The target was uL18, a protein of the large ribosomal subunit. Its binding site centred on strands carrying aromatic and polar side chains, bordered by loops and helices with many charged residues.

Target sequence: MKATRKQSTRRRHSRIRRRVKGTAERPRLAVYRSNNHIYAQVIDDYKHHTLAAASTLDADLKGEDSSSTKDASAQVGKLIAERSLAKGVKQVVFDRGGKLYHGRVAALAEAAREAGLDF

Starting design, a helical minibinder of 77 residues: NELEFLNYLIMALNGYYIDKIFDRLMEEESENPRADLREFVIRYFGDELTEKQLESLVDFLVDIYENQVKDEEEAEQ

Modelled complex:
Amino acid sequence: MKATRKQSTRRRHSRIRRRVKGTAERPRLAVYRSNNHIYAQVIDDYKHHTLAAASTLDADLKGEDSSSTKDASAQVGKLIAERSLAKGVKQVVFDRGGKLYHGRVAALAEAAREAGLDF
Amino acid sequence: NELEFLNYLIMALNGYYIDKIFDRLMEEESENPRADLREFVIRYFGDELTEKQLESLVDFLVDIYENQVKDEEEAEQ
């Protein structure tokens, strides 16, 4: 009976995408995470343009911390905020993309807000 | 350097299109998401990537996709 799970995932995914769209003036802060990494983009959804990106693959984040920790996620949050501000972008719309607001996703978002992004 | 180029590739991959392919693969319950994501990357970049660059980017996308699926399944429960 995979249809119920498939339907629920599809509906939530579609609803989130339709409701959260970024513009050039207030881009979307999107978050993606893997087992070993976390990755963020600041996106203009109407022009299909990425204004800034950051990940645990960045050389600026190389250190002794694991790339899958809350601390590493917070560092990515700070970096994406710094890169966005350097482009003149302060206001964003946060898109957790169907993820629950906790753990590494929350750590990234809180650090980005603390570093100066408004959302 | 390989990490720098991988980072460039993920910056060139717009999240709007990543979200569309992930949504489609989840909706279809793809039996081989790696192959589907490989085709997506090839369509997106064409002949611009070496085989090693392609595999590195596909590895990265597969990892993200699988975590997205797990997150959405956990949120459903």
């Amino acid at each position: 009976m995979k249809a119920t799970r498939k339907q629920s995932t599809r509906r939530r995914h579609s609803r989130i995408r339709r409701r959260v769209k970024g513009t050039a003036e207030r881009p979307r802060l999107a978050v993606y995470r893997s087992n070993n990494h976390i990755y963020a983009q600041v996106i203009d959804d109407y022009k299909h343009h990425t204004l800034a990106a950051a990940s645990t693959l960045d050389a600026d984040l190389k250190g002794e911390d694991s790339s899958s920790t809350k601390d590493a996620s917070a560092q990515v949050g700070k970096l994406i905020a710094e890169r966005s501000l350097a482009k003149g972008v302060k206001q964003v719309v946060f898109d957790r993309g169907g993820k629950l607001y906790h753990g590494r996703v929350a750590a990234l978002a809180e650090a980005a807000r603390e570093a100066g992004l408004d959302f | 350097n390989e990490l720098e180029f991988l980072n460039y590739l993920i910056m060139a991959l717009n999240g709007y299109y990543i979200d569309k392919i992930f949504d489609r693969l989840m909706e279809e319950e793809s039996e081989n998401p790696r192959a589907d994501l490989r085709e997506f990357v090839i369509r997106y970049f064409g002949d611009e990537l070496t085989e090693k660059q392609l595999e590195s980017l596909v590895d990265f996308l597969v990892d993200i996709y699988e975590n997205q699926v797990k997150d959405e399944e956990e949120a459903e429960q």

Nothing was assayed, so all structures and effects on binding are a model's predictions. Every substitution was made in the binder, and each candidate was compared with the incumbent, the best design up to that point.

The first candidate had proline in place of Asn14, glutamate in place of Asp63 and alanine in place of Glu76. It ranked higher and became the incumbent. In helix 4, the longer Glu63 kept contact with the target's Ser34 and reached the backbone of its Asn35 with a hydrogen bond. Loop position 14 gave up a hydrogen bond to target Thr50, and position 76 lost only a glancing contact. No single substitution could be credited.

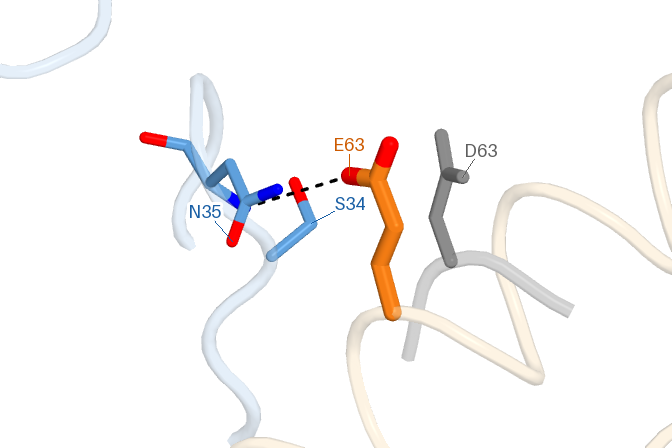
Glutamate (new, orange) in place of Asp63 (old, gray), beside target Ser34 and Asn35 (blue). Each close-up shows one of several predicted models, with close polar atoms joined by dashes; the text follows the consensus of the predictions, so the two can differ.

Phenylalanine in place of Ile10 left the ranking about level and was not kept. This helix 1 position still lay against target Tyr39, but its backbone hydrogen bond to that residue disappeared, as did binder Leu6's contact with target Leu57.

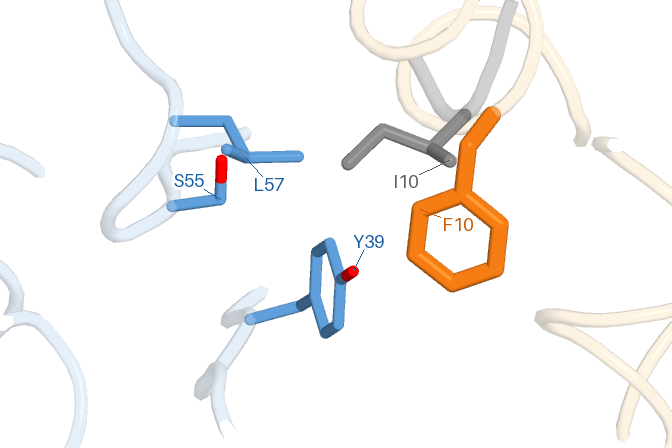
Phenylalanine in place of Ile10, with target Tyr39, Ser55 and Leu57.

Proline in place of Tyr17 made a far poorer predicted binder. Proline retained the contact with target His48 and added Ile43, but the binder's Leu13 and Gly15 lost their backbone hydrogen bonds to target Gln41. Proline restricts the backbone, and here it may have distorted the start of helix 2 and the preceding loop.

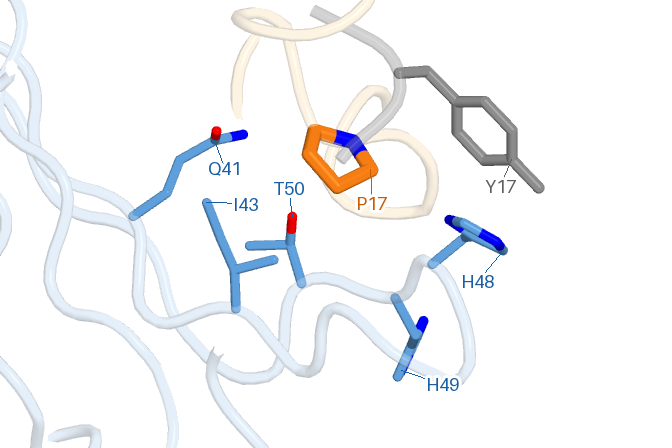
Proline in place of Tyr17, old binder overlaid on the new pose, near target Gln41, Ile43 and His48.

With methionine in place of Glu63, the candidate ranked much like the incumbent, which stayed. Methionine only grazed the target's Arg33 and Ser34, and the hydrogen bond to its Asn35 backbone was gone. That bond seemed dispensable, though altered contacts between binder Asn67 and target Arg33 may have compensated.

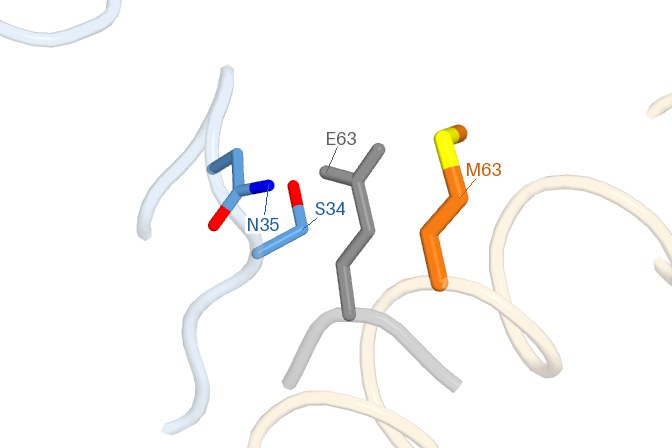
Methionine in place of Glu63, beside target Ser34 and Asn35.

A candidate with tryptophan in place of Asp19, lysine in place of Glu63 and leucine in place of Asn67 was expected to be a much weaker binder. In helix 2, Asp19 had formed a salt bridge with the target's Arg28 and a hydrogen bond with its Tyr32, while the other two residues had bonded to the target backbone. The new complex could not be modelled reliably, so the loss of these polar pairings was only a plausible cause.

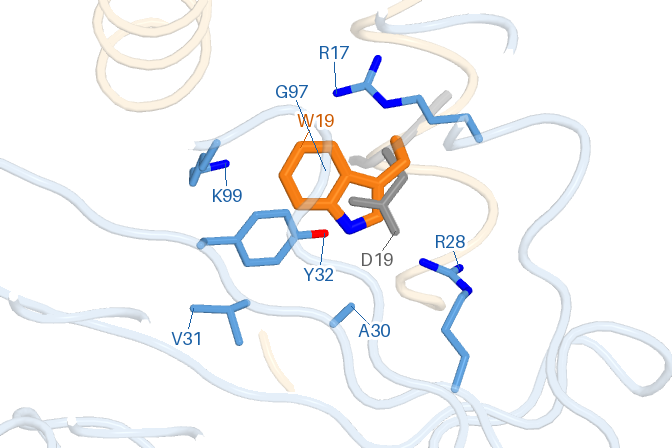
Tryptophan in place of Asp19, near target Arg17, Arg28, Tyr32 and Lys99.

Glutamate in place of Leu3 made no real difference to the ranking and was set aside. Both side chains rested on target Leu57, suggesting that this early position in helix 1 did not need to be hydrophobic.

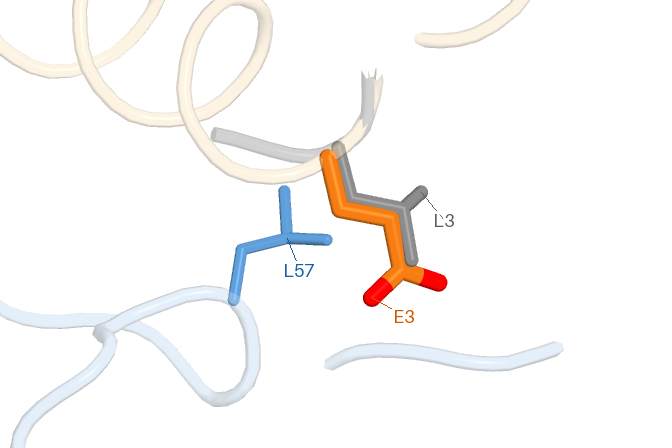
Glutamate in place of Leu3, next to target Leu57.

Valine in place of Asn7, glutamate in place of Met11 and histidine in place of Gln68 together ranked lower. Valine stayed against target Leu57 but could not reproduce asparagine's hydrogen bond to target Ser55. Glu11 brought a negative charge near target Asp58, and position 68 lost its hydrogen bond to target Lys99. Any of these could have contributed.

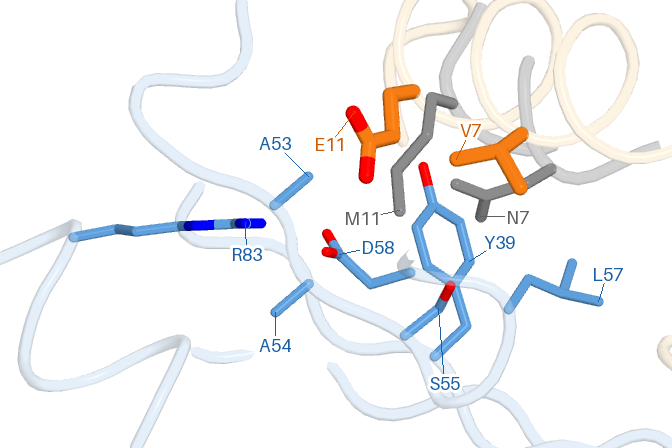
Glutamate in place of Met11 and valine in place of Asn7, near target Ala53, Ser55, Leu57 and Asp58.

Combining leucine in place of Tyr16, tyrosine in place of Arg24 and glutamine in place of Asp71 gave a far poorer predicted binder. Tyr16 had lain against the target's Asp45 and His48, hydrogen bonding to the latter, and Asp71 had formed a salt bridge with target Arg33. Arg24 had no lasting partner. Removing the phenol and the negative charge probably mattered, but the candidate's placement was too uncertain to tell.

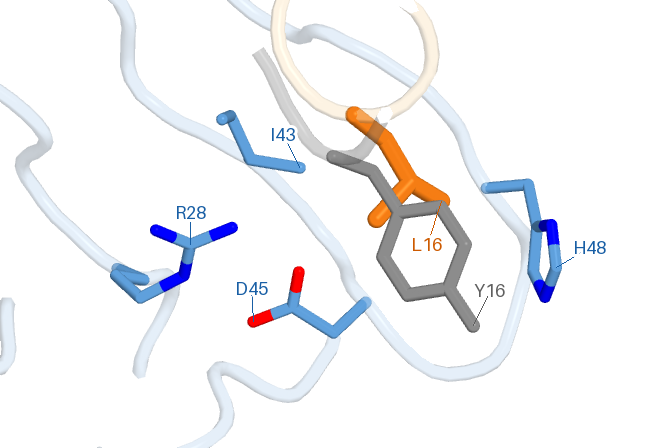
Leucine in place of Tyr16, with target Arg28, Ile43, Asp45 and His48.

Phenylalanine in place of Ile64 ranked on a par with the incumbent and was not adopted. The ring kept this helix 4 position's contacts with target Tyr32, Arg33 and Ser34 and extended to Tyr39. There appeared to be room for more bulk, but no reward for it.

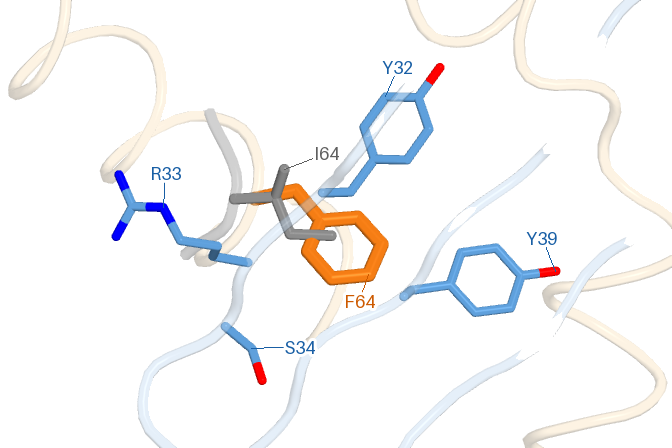
Phenylalanine in place of Ile64, among target Tyr32, Arg33, Ser34 and Tyr39.

For isoleucine in place of Glu28, predicted binding was essentially unchanged, and the incumbent stood. Neither side chain at this helix 2 position engaged the target consistently. A new salt bridge from binder Glu29 to target Arg5 brought no evident benefit.

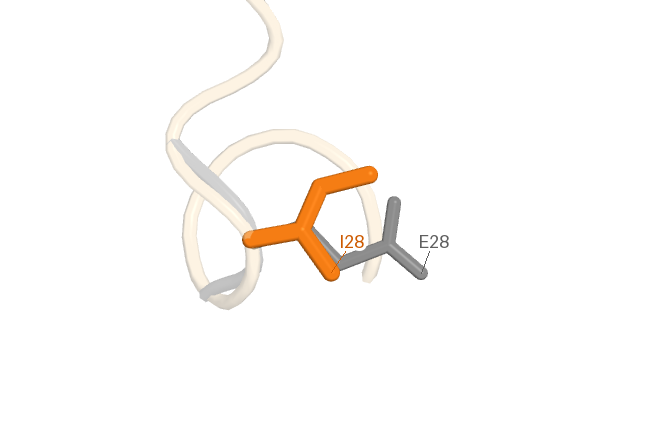
Isoleucine in place of Glu28, old binder overlaid on the new pose, with no target residue near enough to draw.

Lysine in place of Leu13 ranked far lower. The loop lost its backbone hydrogen bond to target Gln41 and the binder shifted, parting Leu6 from target Leu57 and Tyr16 from target Asp45. Because leucine had bonded through its backbone, its side chain may have served to hold the loop in shape.

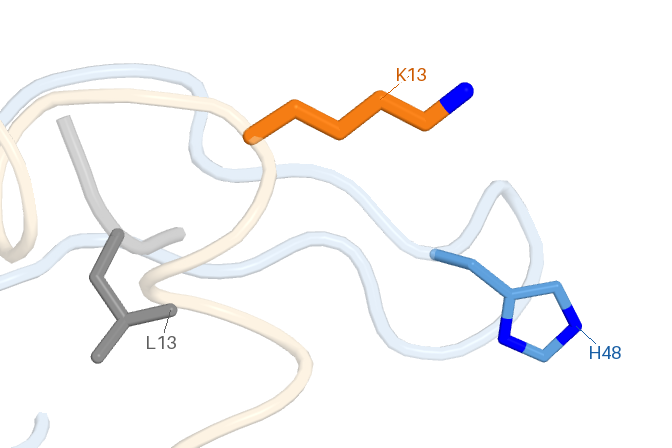
Lysine in place of Leu13, old binder overlaid on the new pose, near target His48.

Methionine in place of Phe60 produced a better predicted binder, which became the incumbent. Phenylalanine had contacted target Ser34, His37 and Leu57 from helix 4, whereas methionine met Ser34 and Tyr39. Binder Ile64 also reached target Tyr39, although Ile10 lost its backbone bond to it. The flexible side chain may have let the helix settle more snugly against that tyrosine.

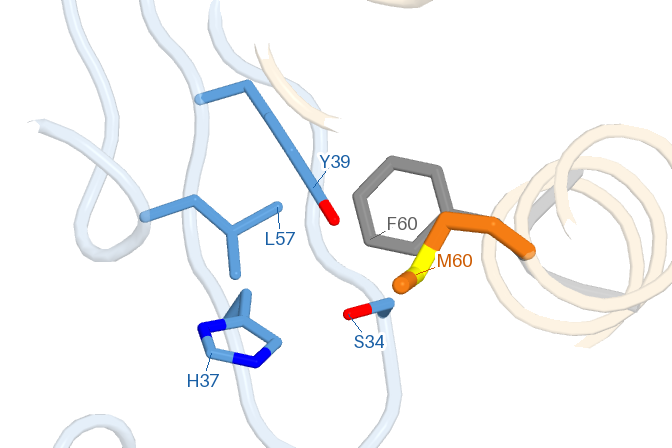
Methionine in place of Phe60, with target Ser34, His37, Tyr39 and Leu57.

A candidate carrying methionine in place of Leu3, glutamine in place of Glu28 and lysine in place of Glu29 ranked about the same and was dropped. Met3 sat more fully on target Leu57, while loop position 29 lost contact with target Lys6. Both contacts looked peripheral.

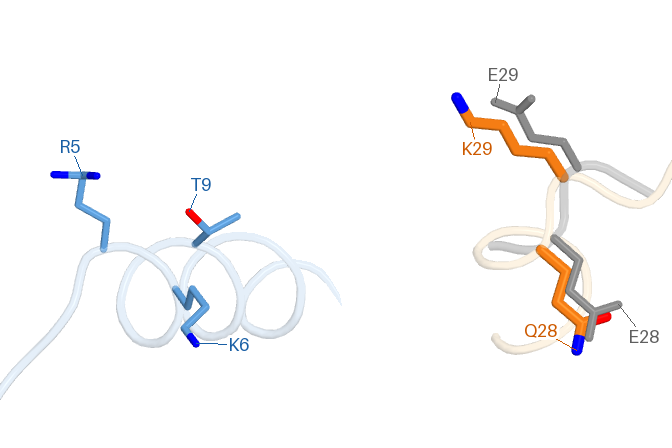
Lysine in place of Glu29 and glutamine in place of Glu28, near target Arg5, Lys6 and Thr9.

With histidine in place of Asn1, lysine in place of Leu13 and proline in place of Glu63, the design was expected to be a far weaker binder. It moved on the target, losing the backbone bonds from positions 13 and 15 to target Gln41 and the bond from position 63 to target Asn35. Position 1 had hardly been involved. Lys13 was the likeliest cause, given its earlier result alone, though proline could also have strained helix 4.

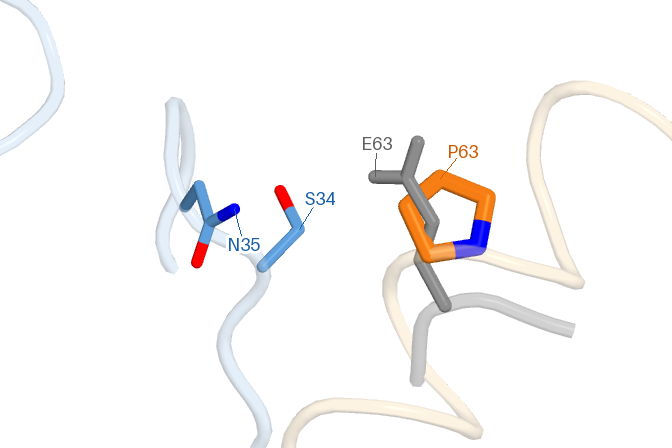
Proline in place of Glu63, beside target Ser34 and Asn35.

Asparagine in place of Leu13 ranked far below the incumbent. Again the bond to target Gln41 vanished and the binder shifted, leaving asparagine just brushing target His49 and Thr50. Since a neutral polar residue fared like lysine, the loss of leucine's hydrophobic side chain seemed a better explanation than charge.

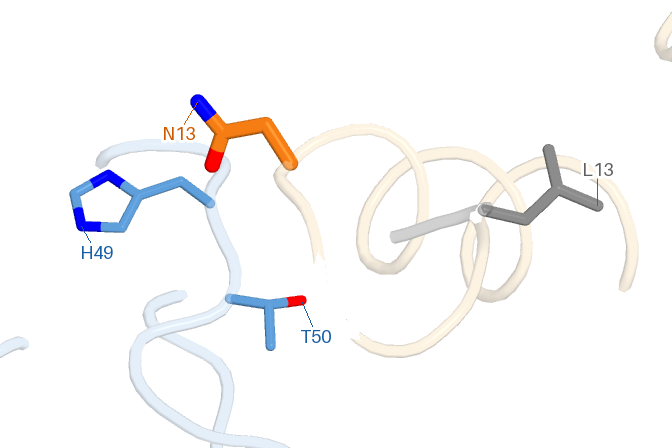
Asparagine in place of Leu13, old binder overlaid on the new pose, near target His49 and Thr50.

Phenylalanine in place of Ile10, paired with histidine in place of Met11, was expected to give a stronger binder, and both were kept. Where isoleucine had met only target Tyr39, the ring also reached Tyr32, Gln41 and Ala53, and its backbone bonded to Gln41. His11 preserved methionine's contact with target Ala53 and added a hydrogen bond to that residue's backbone. Phe10 alone had been neutral earlier, so the gain may have come from His11, the pairing, or the presence of Met60.

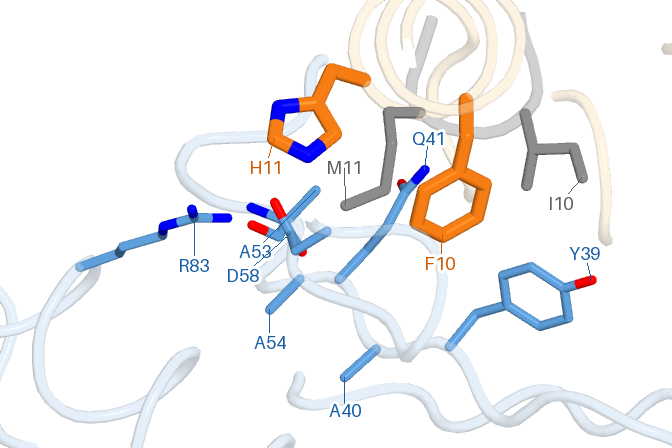
Phenylalanine in place of Ile10 and histidine in place of Met11, near target Tyr39, Gln41, Ala53 and Ala54.

Leucine in place of Asp71 yielded a poorer predicted binder. From helix 4, leucine still touched the target's Arg33, but the salt bridge was lost along with the contact to its Lys99. This basic patch appeared to prefer a carboxylate to a hydrocarbon.

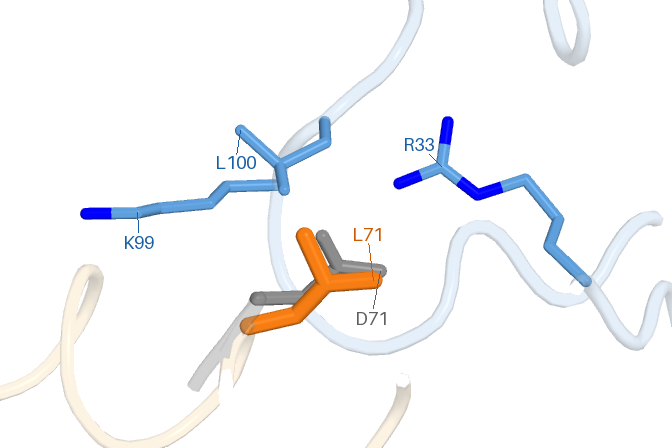
Leucine in place of Asp71, with target Arg33, Lys99 and Leu100.

The best design overall carried Phe10, His11, Pro14, Met60, Glu63 and Ala76. It ranked far higher than the starting design, and its interface was predicted with confidence.

Its sequence: NELEFLNYLFHALPGYYIDKIFDRLMEEESENPRADLREFVIRYFGDELTEKQLESLVDMLVEIYENQVKDEEEAAQ

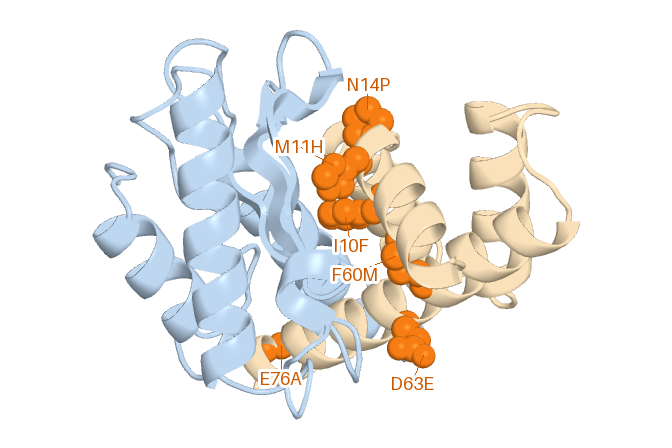
The final complex, with the target pale blue, the binder pale orange and the substituted side chains as orange spheres.

The predictions favored a binder whose backbone at positions 10, 13 and 15 hydrogen bonded to target Gln41, with hydrophobic Leu13 apparently supporting that stretch. They favored nonpolar side chains over the target's Tyr32 and Tyr39: phenylalanine at 10 when accompanied by histidine at 11, methionine rather than phenylalanine at 60, and isoleucine or phenylalanine at 64.

Around that core, they preferred aspartate at 71, facing target Arg33. Keeping Asp19 opposite target Arg28, Tyr16 against target His48, and hydrogen-bonding side chains at 7 and 68 also looked advisable, though these were only changed in combinations. Binder positions 3, 28 and 63 tolerated the single substitutions tried. The changes to avoid were polar residues at 13, proline at 17, loss of the charge at 71 and, less certainly, an acid at 11 beside target Asp58.